The target is a DUF4019 domain-containing protein from a Betaproteobacteria bacterium.

Target sequence: MIRSFRNRAQRSVAVICAAWLVAGFALAQDPKATAAQGAAREWLALADRADAQASWSAAGKKFQAAMPVTGWADALAKARTPMGSVKSRTIFKTDFTKSFPGAPDGDYALIVYTTRFANKAEGHETLTLERESDGKWRVVGYFIR

Starting binder, a 66-residue minibinder: MSLLEKIEEKLKEELGPDYKEIFEYLKKMIGDDDDDDIPLLIFNLKDNDGKYRVLLYYKDSDVTIL

Predicted complex (target, then binder):
Amino acid sequence: MIRSFRNRAQRSVAVICAAWLVAGFALAQDPKATAAQGAAREWLALADRADAQASWSAAGKKFQAAMPVTGWADALAKARTPMGSVKSRTIFKTDFTKSFPGAPDGDYALIVYTTRFANKAEGHETLTLERESDGKWRVVGYFIR
Amino acid sequence: MSLLEKIEEKLKEELGPDYKEIFEYLKKMIGDDDDDDIPLLIFNLKDNDGKYRVLLYYKDSDVTIL
Repeated sequence: MIRSFRNRAQRSVAVICAAWLVAGFALAQDPKATAAQGAAREWLALADRADAQASWSAAGKKFQAAMPVTGWADALAKARTPMGSVKSRTIFKTDFTKSFPGAPDGDYALIVYTTRFANKAEGHETLTLERESDGKWRVVGYFIR
Repeated sequence: MSLLEKIEEKLKEELGPDYKEIFEYLKKMIGDDDDDDIPLLIFNLKDNDGKYRVLLYYKDSDVTIL
């Protein structure tokens, strides 16, 4: 029973398998959120390995055009190395917007994580992704606090 | 000088009087404090000429707009 009413007359259908097909519900089954979160996960795996070239190459065109790969490599190393390895990372929220201050209109995802690093127990990461013209989500911003 | 003050100064320098909306957004994102070290900030923005730029800060760096 999703949204309580829709399936009221039918009772709880066998929900596990049917839910991922029929539910059509906003959270984990939203195809846009799944795509943005998947792209973010793949990019973070590159950053977690300190692979500056791969993470730069996988980033969006706006990131690449403004950020030389050598500048990114220095920033990544100096920001992440002191914090050590990721012990846990959990999505806190995912927001979508067509605009935010300073940005051109577009399709943006902001994904906020609660992240425990070996040397920073209460870390937070925010990834900003843009859906580029080929339909793929790519990283254009990264904030750690 | 705090990180937020450095960011505001750099934004004013690069964007002139139109900087404030971006600064208030960054202030909300970073928090209203304080003394916390910010390990990394990469924020994509568009300047007054319509060019896409990146505001960059990380440990022991200056605040820059690239």

Every structure and binding effect described here is a computer prediction, not a measurement.

## Variant 1: Y58V

With Y58V, the binder's engagement with the target likely fades sharply. Y58, on the binder's second strand, lies against the target's D74, A75 and K78 and hydrogen-bonds to D74. Valine keeps A75 and K78 but is short and has no hydroxyl, so losing D74 probably explains much of the drop. The starting binder remains the template, the best design so far and the base for the next swap.

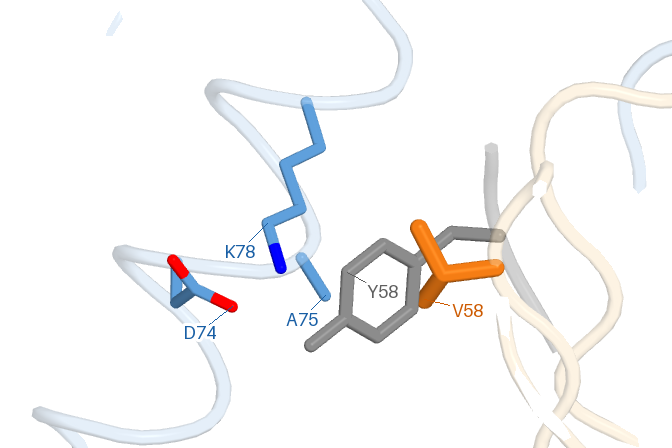
Y58V beside target D74, A75 and K78, with the old side chain in gray, the new one in orange and target residues in blue. In every panel, a dashed line is a polar contact in that particular model; the text follows the consensus of the predictions, so the two can differ.

## Variant 2: Y25R

Y25R is predicted to hinder binding. Y25, in the binder's second helix, rests on F100 and P101 in a target loop. Arginine touches both and adds a hydrogen bond to the P101 backbone, but the binder's I22 loses P101 and its F43 loses F100. A flat ring seems to support this nonpolar cluster better than a flexible, charged chain does.

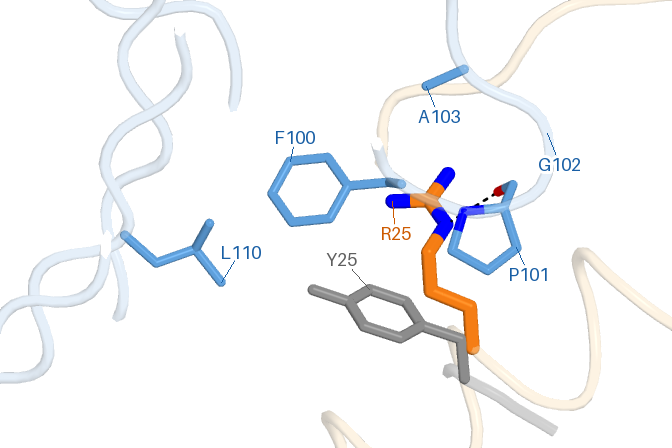
Y25R with the target loop from F100 to A103, and L110.

## Variant 3: I30V

According to the prediction, the I30V variant binds about as well as the template. The smaller side chain, also in the second helix, gives up contact with the target's F143, while the backbone hydrogen bond to R145 survives. That bit of packing looks dispensable, but the swap offers no gain and is set aside.

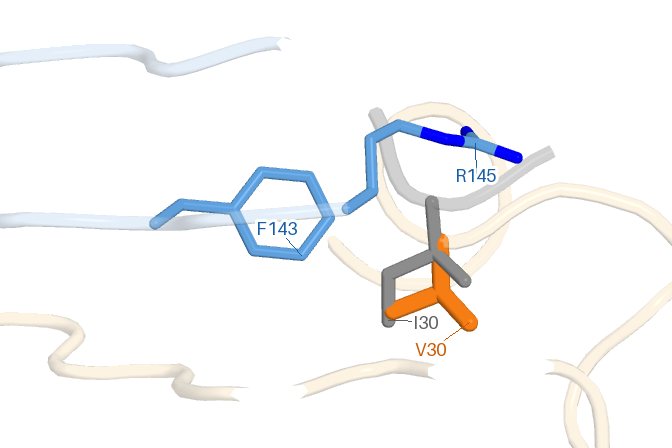
I30V next to target F143 and R145.

## Variant 4: K46N

Per the model, binding after K46N moves steeply downward. In the binder's first strand, both lysine and asparagine make a backbone hydrogen bond with the target's G102 and touch P104. The swap removes a positive charge and shortens the side chain, but the unchanged contacts leave the loss unexplained.

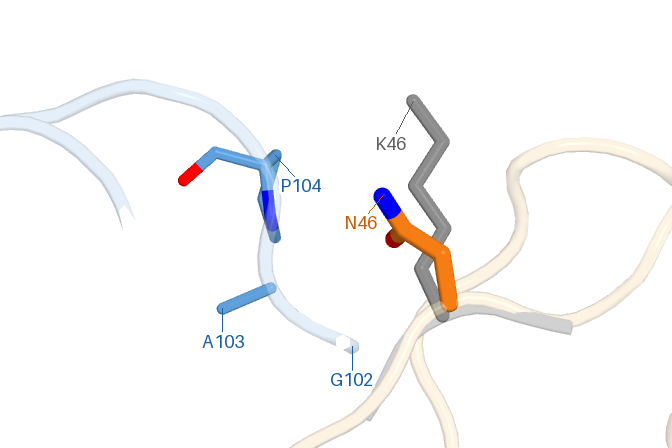
K46N alongside target G102, A103 and P104.

## Variant 5: Y25F and Y58F

Together, Y25F and Y58F render the binder much less potent in the prediction. Each swap removes just a hydroxyl. F25 still sits on the target's F100 and P101, whereas F58 keeps A75 and K78 but loses D74, and the binder's L56 slips off M67. The echo of Y58V makes the missing hydrogen bond a suspect, though the two swaps cannot be separated here.

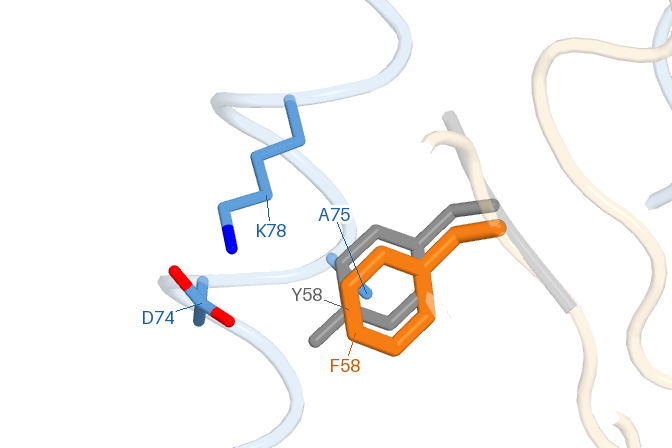
Y58F with target D74, A75 and K78.

## Variant 6: N44W and Y52W

The predicted outcome of N44W with Y52W is a large loss of binding. N44, on the first strand, only grazes the target, while W44 presses against its K62, A103 and P104. On the second strand, W52 trades the tyrosine's contact with K62 for G102 and A103, keeping P104. The binder's K46 loses its own contact with P104. Two bulky rings may crowd this loop, although either could be responsible.

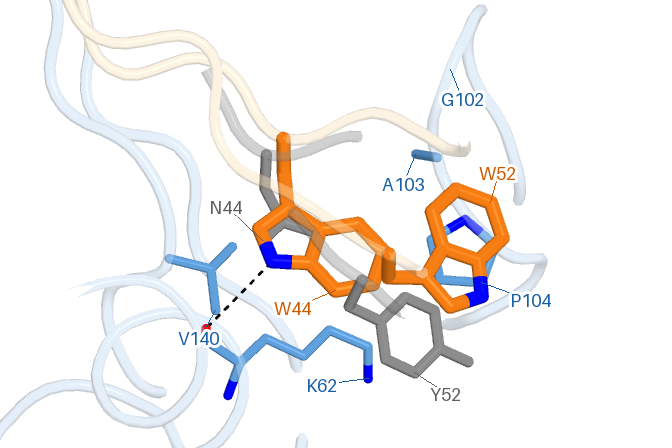
N44W and Y52W among target K62, G102, A103, P104 and V140.

## Variant 7: Y52K

The Y52K variant's engagement with the target likely remains steady. Lysine touches the target's K62 and P104 as tyrosine did, despite bringing a second positive charge close to K62. Elsewhere, small gains and losses of packing may offset each other. Position 52 apparently does not need a ring, but the template keeps its tyrosine.

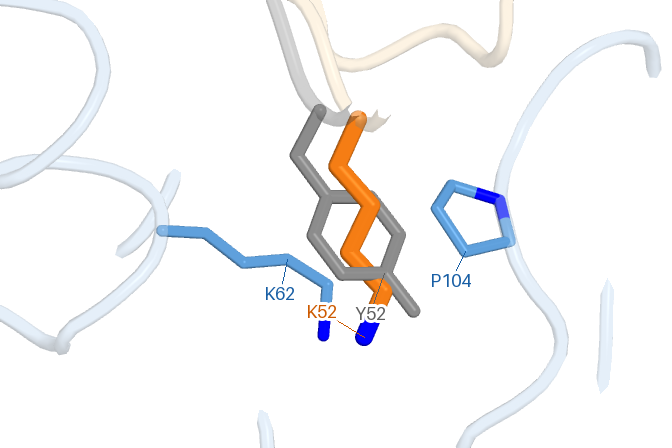
Y52K near target K62 and P104.

## Variant 8: F43K

F43K is expected to hinder binding severely. F43, on the first strand, packs against the target's F100. With lysine there, the model cannot place the binder reliably, so there are no new contacts to compare. Putting a charge into an aromatic cluster could plausibly disturb the interface, the binder's fold or both.

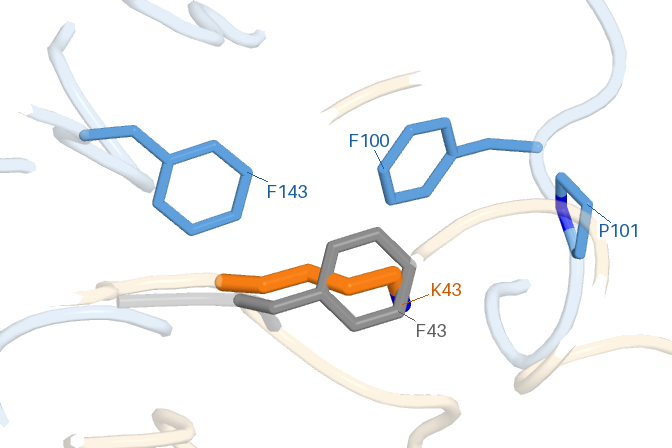
F43K with target F100, P101 and F143.

## Variant 9: I42V

According to the prediction, the I42V variant binds better than the template. Position 42 lies where the binder's first strand pairs with a target strand, through a backbone hydrogen bond to Y142. Isoleucine points into the target's F63, M67 and W72. Valine keeps the hydrogen bond, F63 and M67, and packs against Y142 instead of W72, which the binder's L40 now reaches. Losing one carbon may let the strand settle more snugly. This variant becomes the template.

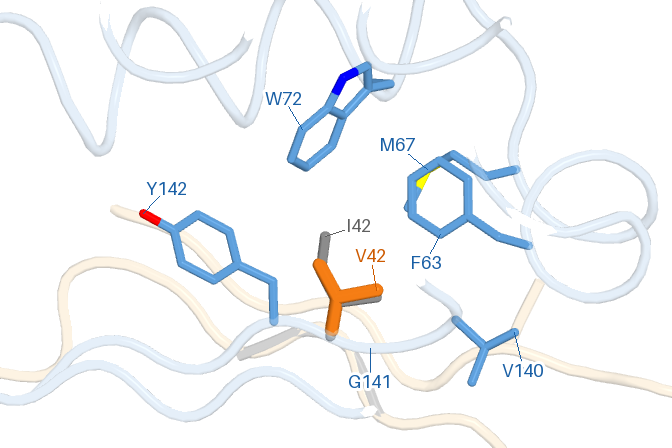
I42V among target F63, M67, W72, V140, G141 and Y142.

## Variant 10: I38V

Per the model, I38V moves binding neither up nor down. I38, in the loop leading into the first strand, touches the target's F143 and R145, and valine retains only F143. Meanwhile, the binder's D37 forms a salt bridge with K120 and its P39 reaches A79, perhaps compensating. The template is unchanged.

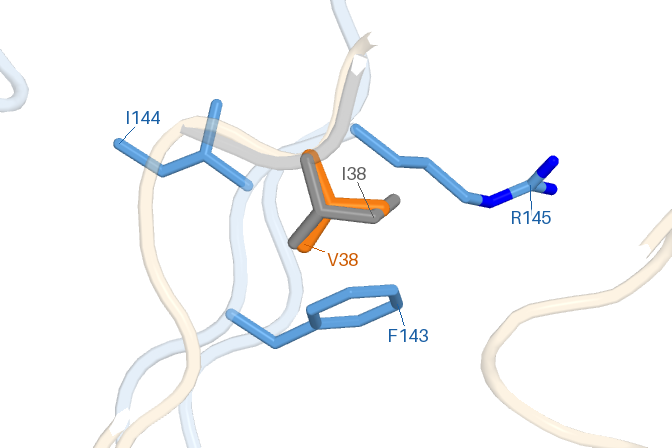
I38V beside target F143, I144 and R145.

## Variant 11: M29E and L45F

M29E and L45F leave the binder's predicted potency about where it was. In the second helix, glutamate gives up methionine's packing on the target's F143, and position 29 gains a backbone hydrogen bond to R145. On the first strand, F45 touches G102 just as leucine did. Both positions may be tolerant, or their effects may cancel. Neither swap is kept.

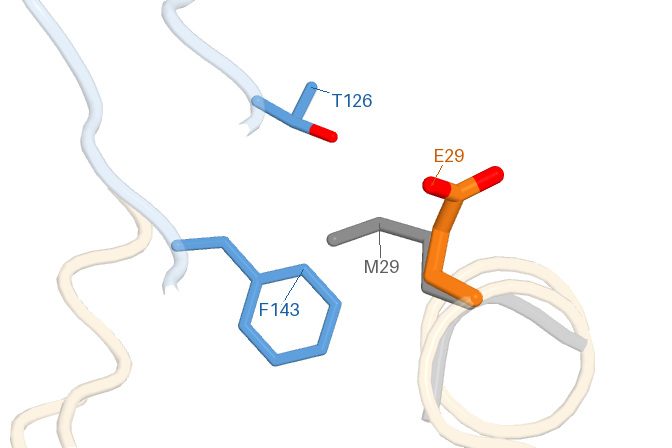
M29E with target T126 and F143.

## Variant 12: L66D

The computed outcome of L66D is a loss of binding. L66, the binder's last residue, sits on its third strand and covers the target's M67. Aspartate leaves M67 and only brushes A66. A short, charged side chain is probably a poor cover for this greasy patch.

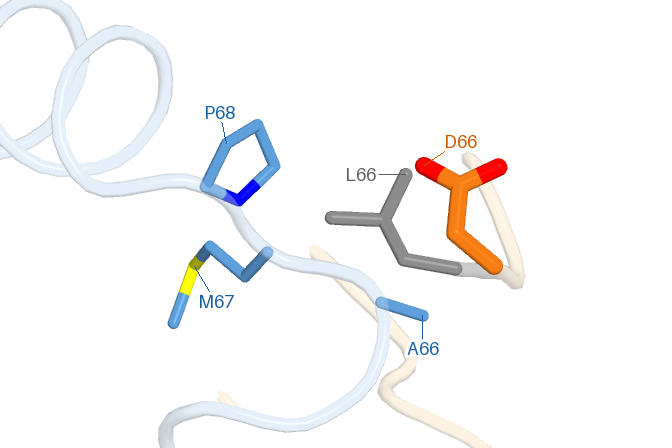
L66D by target A66, M67 and P68.

## Variant 13: V42F

With V42F, engagement with the target likely falls a long way. Phenylalanine keeps the backbone hydrogen bond to the target's Y142 and touches F63, M67 and W72, much as the original isoleucine did, while losing valine's packing on Y142. Predicted binding worsens from valine to isoleucine to phenylalanine, which suggests a pocket with little room to spare.

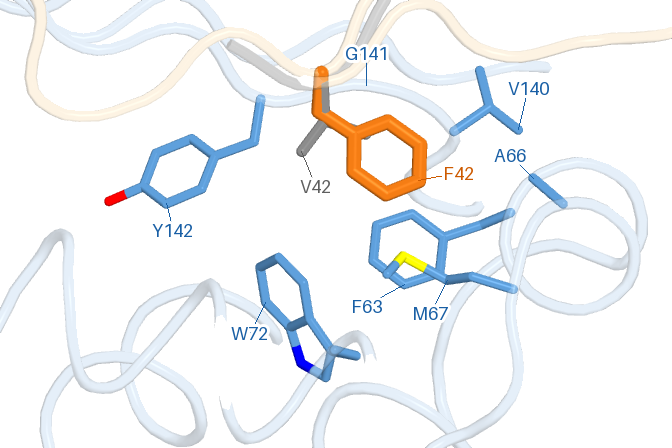
V42F among target F63, A66, M67, W72, V140, G141 and Y142.

## Variant 14: I38V and N44V

The pairing of I38V and N44V is binding-neutral in the model. V38 again lets go of the target's R145, and position 44 trades asparagine's contact with V140 for valine's with K62. Since I38V alone made little predicted difference, a small nonpolar residue at 44 seems acceptable too. The template stays as it is.

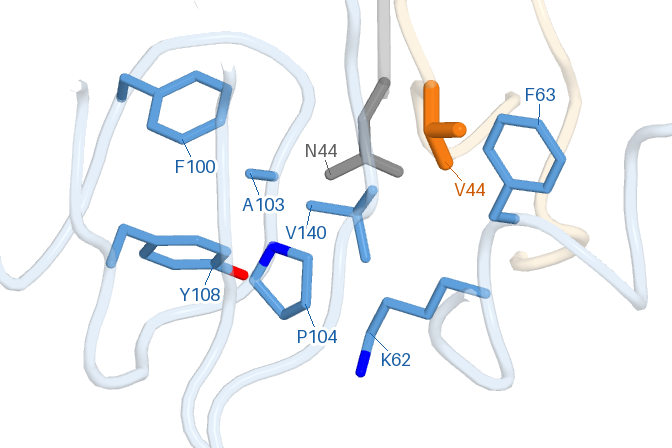
N44V surrounded by target K62, F63, F100, A103, P104, Y108 and V140.

## Variant 15: R53D

According to the prediction, the R53D variant binds far worse than the template. R53, on the second strand, scarcely reaches the target's A66, and the variant yields no trustworthy bound structure. So slight a contact cannot explain the drop. Aspartate reverses the charge in an already acidic binder and is a poor strand former, so the damage may be to the binder's own fold.

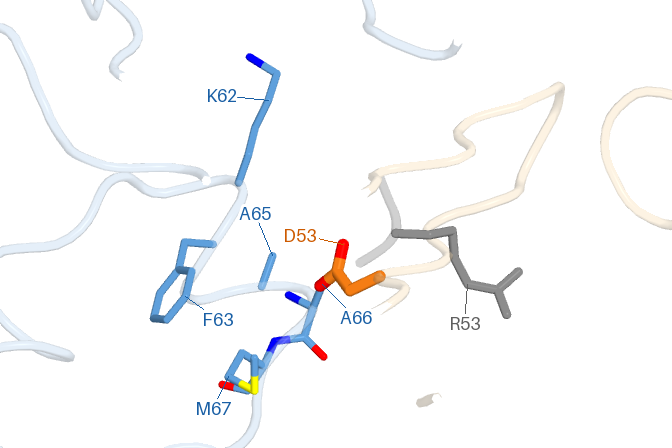
R53D laid onto the template's pose, near target K62, F63, A65, A66 and M67.

## Variant 16: L41Y

Per the model, L41Y sends binding sharply downward. Leucine and tyrosine both pack on the target's F143 from the binder's first strand. Farther away, however, the binder's K46 loses P104 and its L66 loses M67. Those contacts also vanished in neutral variants, so they hardly explain the result. The larger, more polar ring may simply fit badly beside the paired strands.

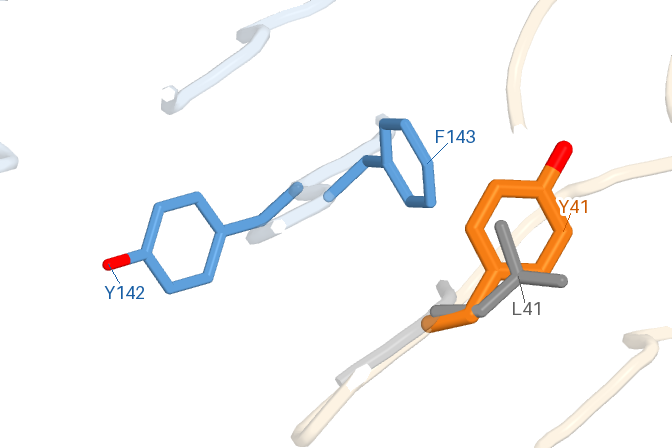
L41Y against target Y142 and F143.

## Variant 17: I22V and Y52P

I22V and Y52P together render the binder more potent in the prediction. In the second helix, V22 largely withdraws from the target's P101 and G102, which isoleucine packed against. P52 keeps K62 but releases P104. Nearby, the binder's N44 gains a hydrogen bond to Y108 and its K46 reaches A103, while L45 loses G102. Smaller side chains may let the target loop sit more comfortably, but neither swap can be credited alone. Both are carried forward.

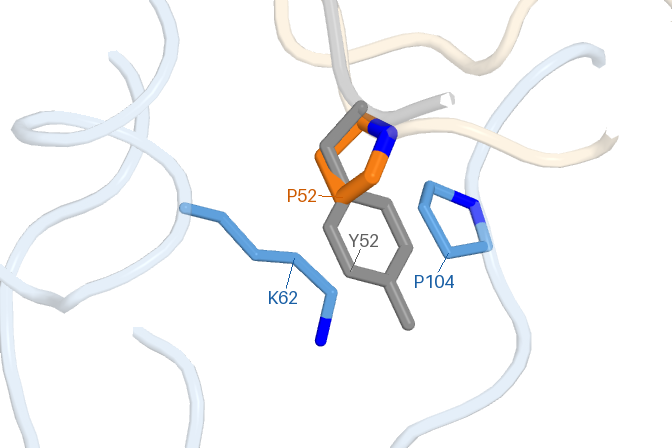
Y52P with target K62 and P104.

## What this target wants

The best design overall combines I22V, I42V and Y52P. It is predicted to bind better than the starting binder, with a confidently modelled interface.

Final sequence: MSLLEKIEEKLKEELGPDYKEVFEYLKKMIGDDDDDDIPLLVFNLKDNDGKPRVLLYYKDSDVTIL

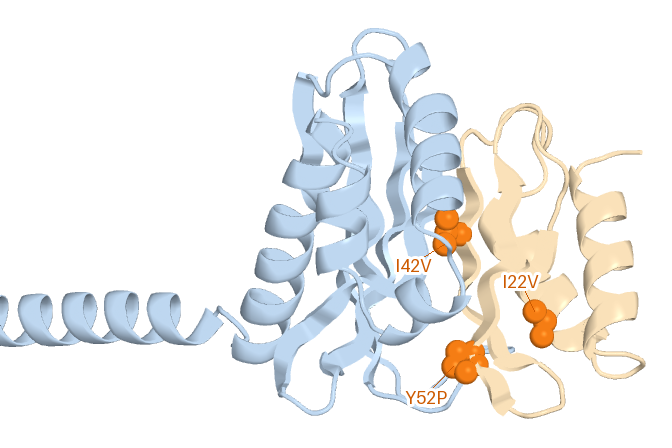
The final complex, with the target in pale blue, the binder in pale orange and side chains that differ from the start as orange spheres.

The predictions favor a binder strand that pairs with the target's, with backbone hydrogen bonds from binder positions 40 and 42 to I144 and Y142, and from 46 to the loop residue G102. Side chains here should be nonpolar and modest in size: valine at 42, facing the target's F63 and M67, and leucine at 41, against F143.

Around that strand, they favor the binder's aromatic Y25 and F43 against the target's F100 and P101 loop, Y58 with its hydroxyl reaching D74, and L66 covering M67. The binder's K46 and R53 are worth keeping, although their contacts do not show why. Positions 30, 38 and 52 are more forgiving, and the best design has smaller residues at both 22 and 52.

The changes to avoid, by these predictions, are large rings at 41 or 42, paired tryptophans at 44 and 52, a short side chain at 58, and charged residues in the nonpolar contacts at 25, 43 and 66.